The target was a bacterial DUF6970 domain-containing protein.

Target sequence: MDKLIKQYQSDPVANPPLSIWLYDYNGQPVYFVPAHCCDIFSVVYDNNGSVLCAPDGGITGTGDGKCPDFYSVRTNEQLIWQDSRTR

Starting minibinder sequence: GPGSGREYSRGELEELLRRFDALAERALEDPAPLSPEEEADKDELIDEMADAIVSKGLPHLRDAARRAMTAFFEYPRVPHKPMLRAELERLLLN

A model of the two together, with the target as the first chain:
């Protein structure tokens, strides 16, 4: 997670600011980064920081098709990080 | 919305993807703002990519494709570039 946060902080602060959330999904802890705008992917990462899926977003708006149940199945929401930089 | 009407060969589509890869790598590796020449190349690329998507029979995706690529060049680390690139390839070459 620290490496991903540092990568995001190399860009300008987004509006609204980016956030990273922790959930339980299919018996595993996963990290979720919601899309902040503009038809980009929302991304779910496994505990090792590898991409599992995109539940929505992208050009088609339907994600990558690998976790269409993410929003309905996820539990135990926790905010892990929110970008606090000001411009 | 209006379609371009022109057809793209597979070679032309692959060249568009190579041009996207080159500009994307530049944006990810160099924090300096794009030069005026690079901005013009980006704008032309985004227009041609959108036209190519329309030529594949997907005119309803023109504006979303423009927005996704524009967002990438504004916040290159925020979109997951490998996923955007794979989506562009699938829309153009599939």
């Amino acid at each position: 997670m620290d490496k991903l946060i540092k990568q995001y902080q190399s860009d300008p602060v987004a509006n609204p600011p980016l956030s990273i959330w922790l959930y339980d999904y299919n018996g595993q802890p996963v990290y979720f980064v919601p899309a902040h705008c503009c038809d980009i992917f929302s991304v779910v990462y496994d505990n090792n920081g590898s991409v599992l899926c995109a539940p929505d977003g992208g050009i088609t708006g339907t994600g990558d098709g690998k976790c269409p149940d993410f929003y309905s199945v996820r539990t135990n929401e926790q905010l892990i990080w929110q970008d606090s930089r000001t411009r | 919305g209006p379609g371009s009407g022109r057809e793209y060969s597979r070679g032309e589509l692959e060249e568009l993807l190579r041009r996207f890869d080159a500009l994307a790598e530049r944006a990810l590796e160099d924090p300096a703002p794009l030069s005026p020449e690079e901005e013009a190349d980006k704008d032309e690329l985004i227009d041609e990519m959108a036209d190519a998507i329309v030529s594949k029979g997907l005119p309803h995706l023109r504006d979303a494709a423009r927005r996704a690529m524009t967002a990438f060049f504004e916040y290159p680390r925020v979109p997951h570039k490998p996923m955007l690139r794979a989506e562009l390839e699938r829309l153009l070459l599939n």

All structures and changes in binding described here were computed predictions, and none was checked by experiment.

## Design 1: H80Q

The edit H80Q, in helix 4, made the binder more likely to bind, by the model. Histidine had rested against target V51, whereas glutamine lay against target I40 and F41 and hydrogen-bonded to the F41 backbone. Its flexible amide probably helped by reaching a polar backbone group among hydrophobic side chains. This design became the parent sequence, the basis for further edits.

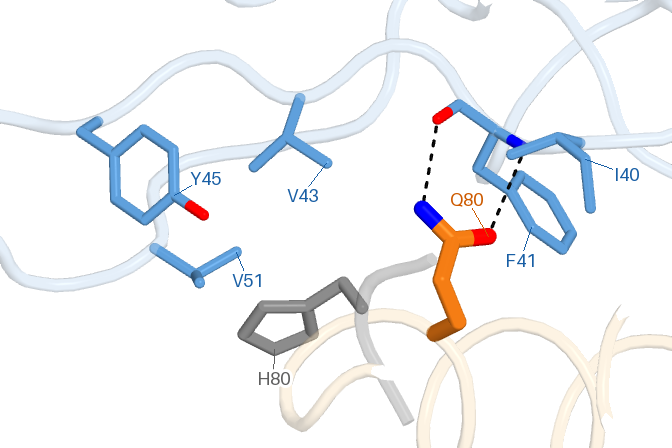
H80Q near target I40, F41 and V51, with the old side chain in gray, the new one in orange and target residues in blue. Here and below, any dashes link polar atoms that lie close in one sampled model; only those that persist from model to model count as bonds in the text.

## Design 2: A68T

In helix 3, A68T left predicted binding about the same. Alanine had only grazed target D39 and I59. Threonine contacted both, along with G58, and hydrogen-bonded to the D39 backbone. The added contacts brought no evident benefit, and alanine stayed.

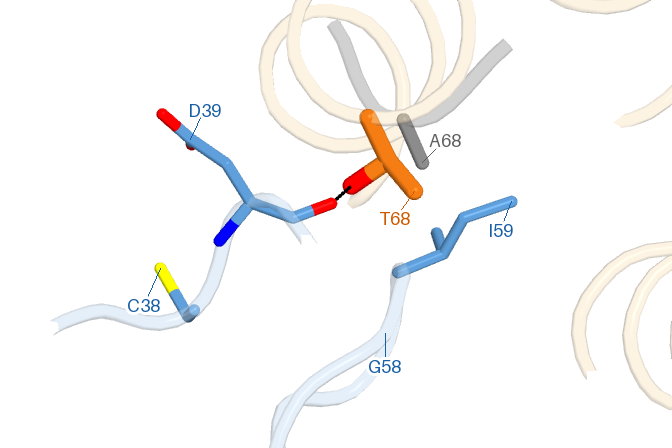
A68T beside target D39, G58 and I59.

## Design 3: Y75R

The loop edit Y75R gave a design about as likely to bind as the parent sequence, by the model. Arginine kept tyrosine's contacts with target D11 and P12 but lost its hydrogen bond to D11, suggesting that this bond mattered little. The edit was not kept.

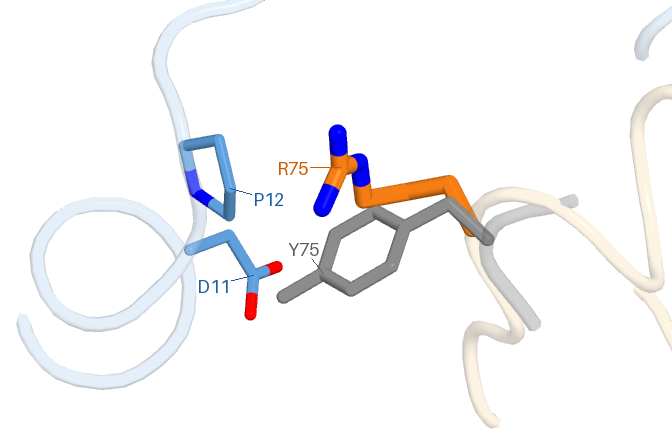
Y75R with target D11 and P12.

## Design 4: L61R

The model rated L61R, in helix 3, less likely to bind, so leucine remained. Leucine had touched target I59; arginine also reached target T60 and hydrogen-bonded to its backbone. These contacts did not explain the decline, although placing a charge beside hydrophobic I59 may have been costly.

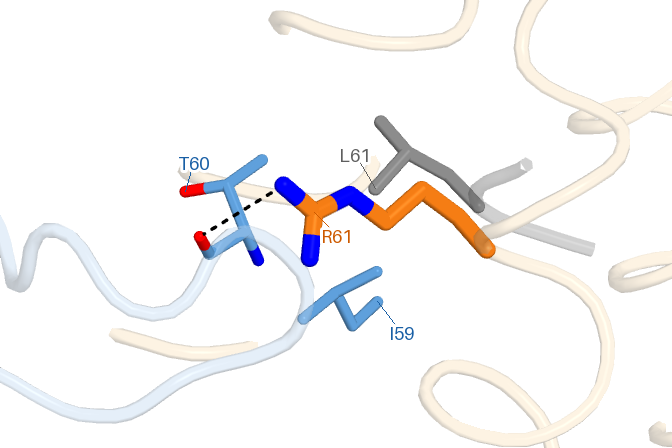
L61R next to target I59 and T60.

## Design 5: Y75W

Y75W made no appreciable difference to predicted binding and was set aside. Tryptophan touched target P12 but gave up tyrosine's contact and hydrogen bond with target D11. Again, the link from this loop position to D11 appeared dispensable.

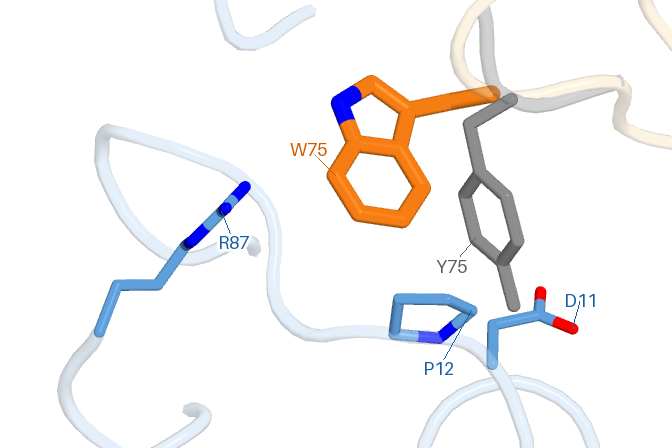
Y75W near target D11, P12 and R87.

## Design 6: M83F

With M83F in helix 4, binding became less likely in the model, and the edit was dropped. Methionine had sat against target F41, V43 and A54. Phenylalanine kept these neighbors and added V51, C53 and D64, while contacts in the binder's loop shifted. The rigid ring may have been too bulky to settle here, despite touching more of the target.

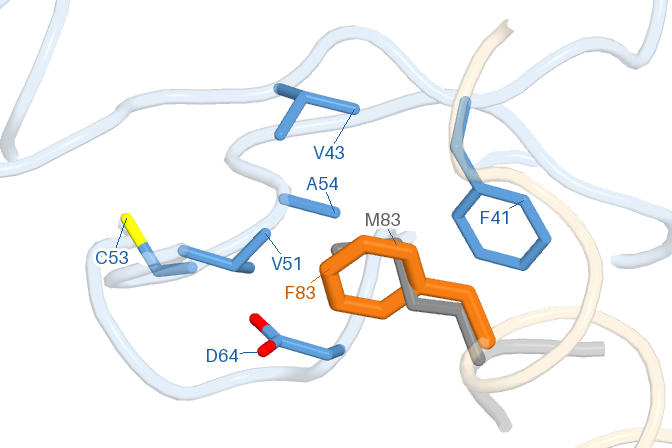
M83F among target F41, V43, V51, C53, A54 and D64.

## Design 7: E87D

Shortening an acidic side chain in helix 4 with E87D left the modelled likelihood of binding essentially unchanged. Glutamate had contacted target F41, G58 and I59, with hydrogen bonds to the backbone of I59 and T60 and to the T60 side chain. Aspartate still touched F41 and I59 and kept the I59 backbone bond, which perhaps sufficed. The parent sequence retained glutamate.

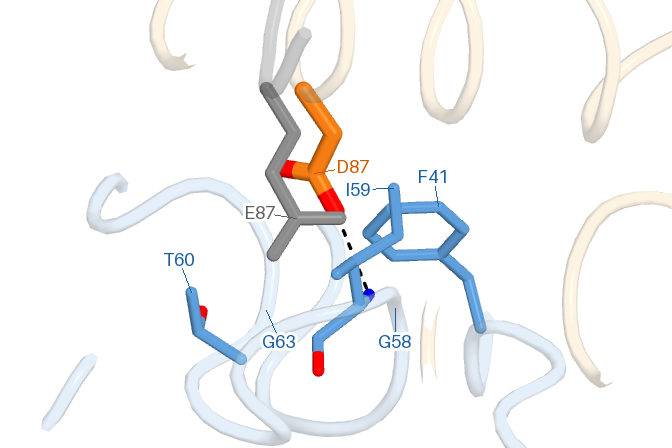
E87D with target F41, G58, I59 and T60.

## Design 8: E87F

E87F was far less likely to bind, by the model, and was discarded. Phenylalanine lay against target I59 and T60 but made none of glutamate's hydrogen bonds, and binder L88 lost contact with I59. A carboxylate can accept bonds from backbone NH groups and a threonine hydroxyl, and hydrophobic contact apparently could not replace that role.

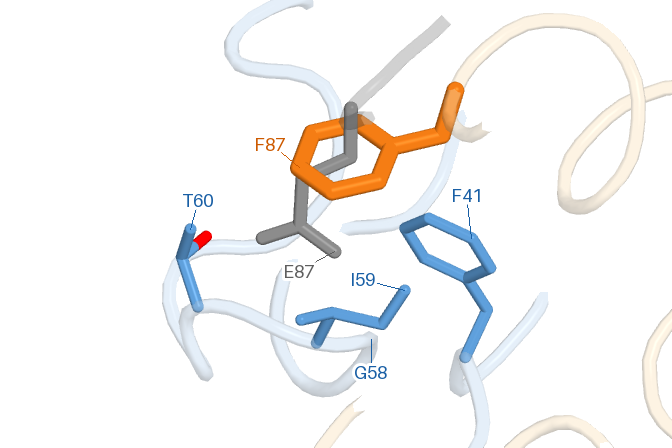
E87F beside target F41, G58, I59 and T60.

## Design 9: E87Y

The model also judged E87Y much less likely to bind, and glutamate stayed. The binder could not be placed reliably on the target, so no new contacts could be assigned. Tyrosine's hydroxyl, at the tip of a large ring, presumably could not reproduce the acid's bonding geometry.

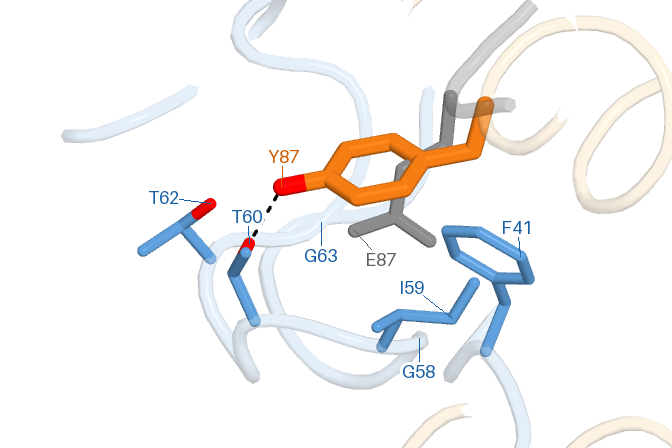
E87Y with target F41, I59 and T60 among the residues drawn.

## Design 10: M83L

M83L made binding more likely, according to the model. Leucine kept methionine's contacts with target F41 and A54 and exchanged V43 for D64. Elsewhere, binder L84 gained contact with F41 and binder R77 hydrogen-bonded to the target P12 backbone, though it left target Y8. A compact, branched side chain may have seated helix 4 better than methionine or phenylalanine did. The parent sequence now carried H80Q+M83L.

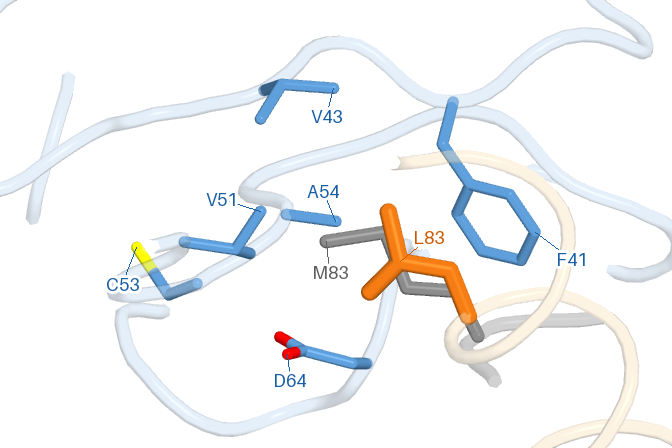
M83L among target F41, V43, A54 and D64.

## Design 11: H60K

Predicted binding held level with H60K, in helix 3. Neither histidine nor lysine made lasting contact with the target, consistent with a position outside the interface. The edit was not carried forward.

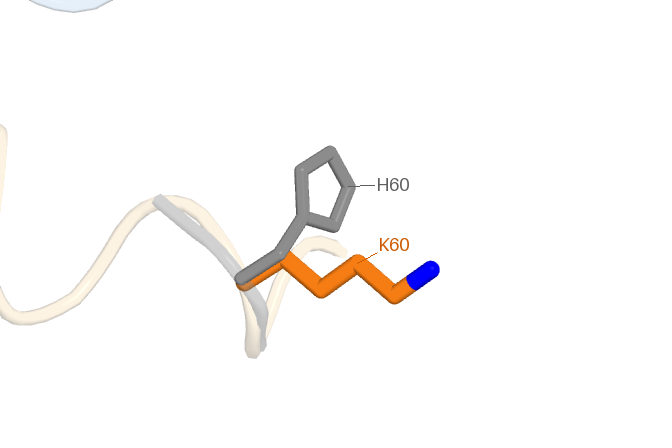
H60K, with no target residue near enough to be drawn.

## Design 12: R67Q

R67Q, also in helix 3, was neither more nor less likely to bind, by the model. Glutamine stayed against target D39 but lost arginine's salt bridge to it. Ion pairs often yield little net energy when water competes for both charges, which may have applied here. Arginine was retained.

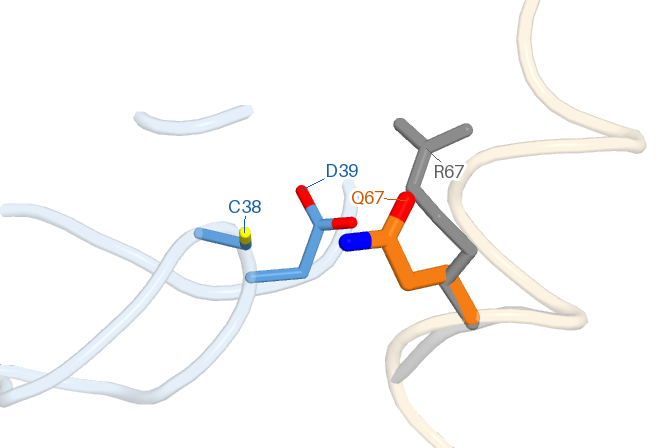
R67Q next to target C38 and D39.

## Design 13: E87V

The computed likelihood of binding fell sharply with E87V, which was rejected. Valine still touched target F41 and I59, but the hydrogen bonds to I59 and T60 disappeared. Since a small hydrophobic residue fared badly, as the aromatic ones had, while aspartate was tolerated, loss of the carboxylate seemed a better explanation than bulk alone.

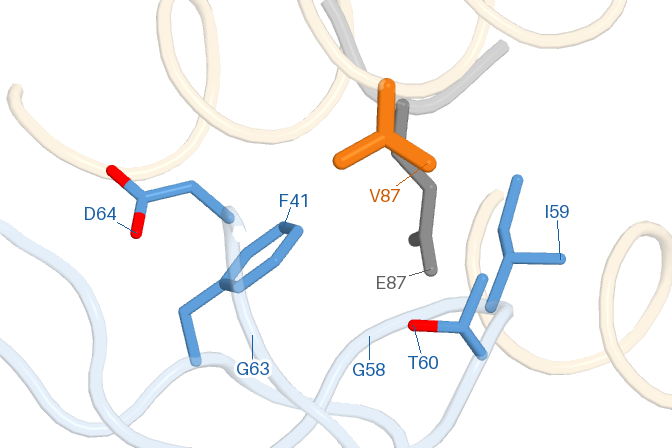
E87V near target F41, G58, I59 and T60.

## Design 14: R67N

By the model, R67N was about as likely to bind as the parent sequence, which stayed unchanged. Asparagine, like glutamine, touched target D39 without a salt bridge. Two neutral replacements thus suggested that arginine's charge was not essential.

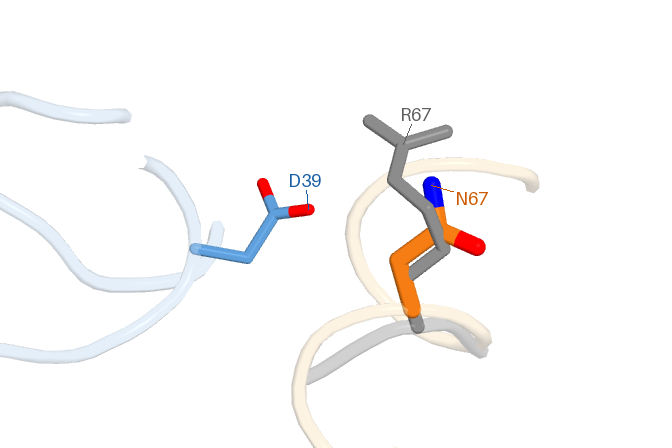
R67N beside target D39.

## Design 15: A64F

Enlarging a helix 3 side chain with A64F had little effect on predicted binding. Both alanine and phenylalanine contacted only target I59, so the ring apparently had room but found no new partner. The edit was not adopted.

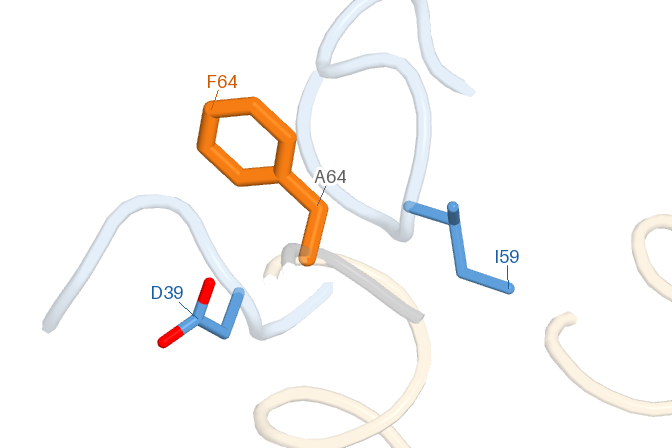
A64F with target D39 and I59.

## Design 16: A71Y

A71Y, further along helix 3, made the design far less likely to bind in the model, and alanine was kept. Tyrosine preserved alanine's contact with target I40 and added a hydrogen bond to target H36. However, binder R77 lost its bond to the target P12 backbone, and binder P79 and L84 parted from target V43 and F41, respectively. The large ring probably shifted the binder, at a cost that new contacts did not repay.

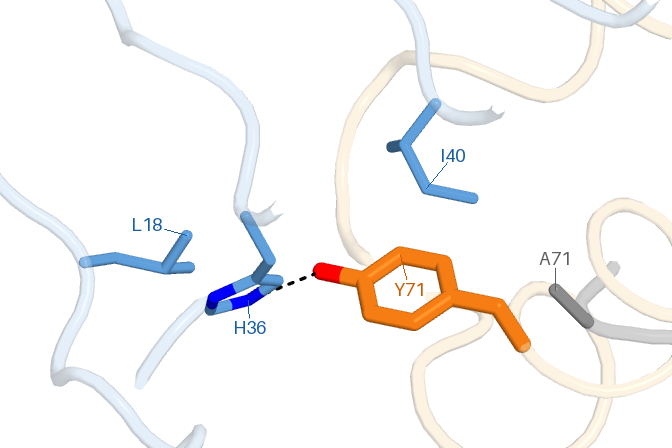
A71Y near target L18, H36 and I40.

## Design 17: Y75E

The model found Y75E more likely to bind, and the edit joined the parent sequence. In the previous parent sequence, tyrosine had only brushed target P12 and R87; glutamate made similarly faint contact with target V13, A14 and H36. These contacts did not account for the gain. Longer-range attraction to a positive group such as target R87 was one possibility.

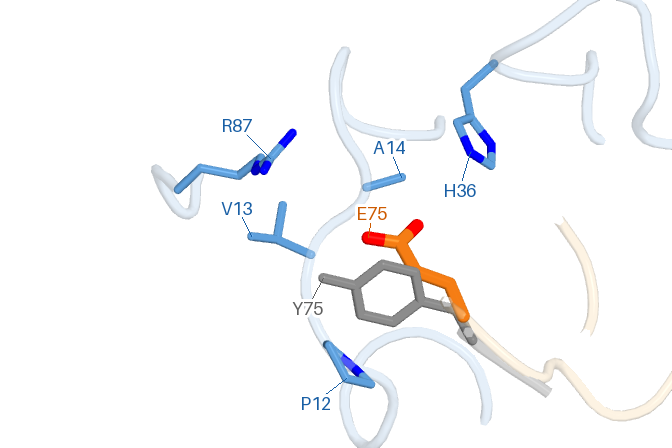
Y75E with target P12, V13, A14, H36 and R87.

## Design 18: E75R

Reversing that charge with E75R made binding less likely, by the model, so glutamate remained. Arginine traded the faint contacts with target V13, A14 and H36 for a marginal one with P12. Because arginine and tryptophan had each matched tyrosine earlier, the decline probably reflected losing the negative charge.

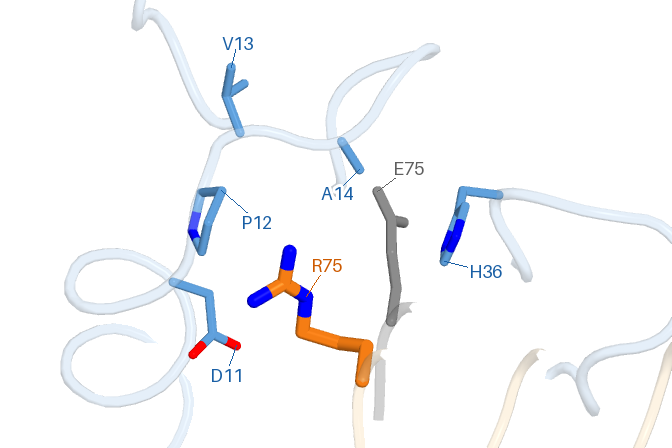
E75R near target P12, V13, A14 and H36.

## The final design

The best design carried H80Q+M83L+Y75E. By the model, it was far more likely to bind than the starting minibinder, and its interface was predicted with confidence.

Final sequence: GPGSGREYSRGELEELLRRFDALAERALEDPAPLSPEEEADKDELIDEMADAIVSKGLPHLRDAARRAMTAFFEEPRVPQKPLLRAELERLLLN

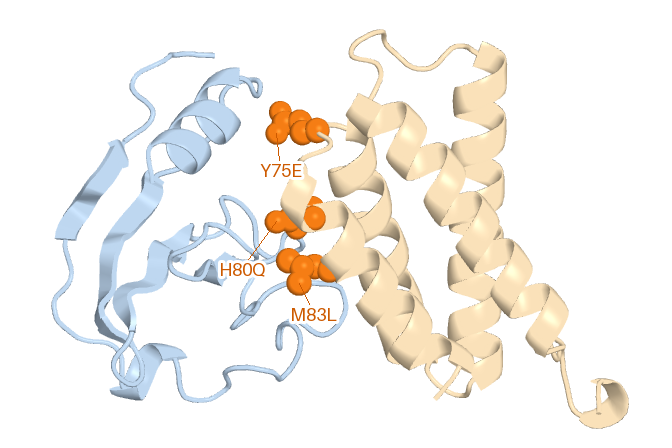
The final complex, with the target in pale blue, the binder in pale orange and the side chains from H80Q+M83L+Y75E as orange spheres.

The predictions favored a binder that covered two hydrophobic features of the target. Binder L61, A64, A65, L84, L88 and L91 gathered around target I59, while binder A71, Q80, L83 and L84 covered target I40 and F41. Within this surface, the model preferred polar side chains that reached the target's backbone: glutamine at binder position 80 for F41, and an acid at position 87 for the I59 loop. It also favored leucine at position 83 and glutamate at loop position 75, near the binder's R77, which paired with target D11.

Binder positions 60, 64, 67 and 68 tolerated the replacements tried without gaining from them. The predictions weighed against arginine at 61, phenylalanine at 83 and giving up the acid at 75, and most heavily against tyrosine at 71 and hydrophobic or aromatic residues at 87.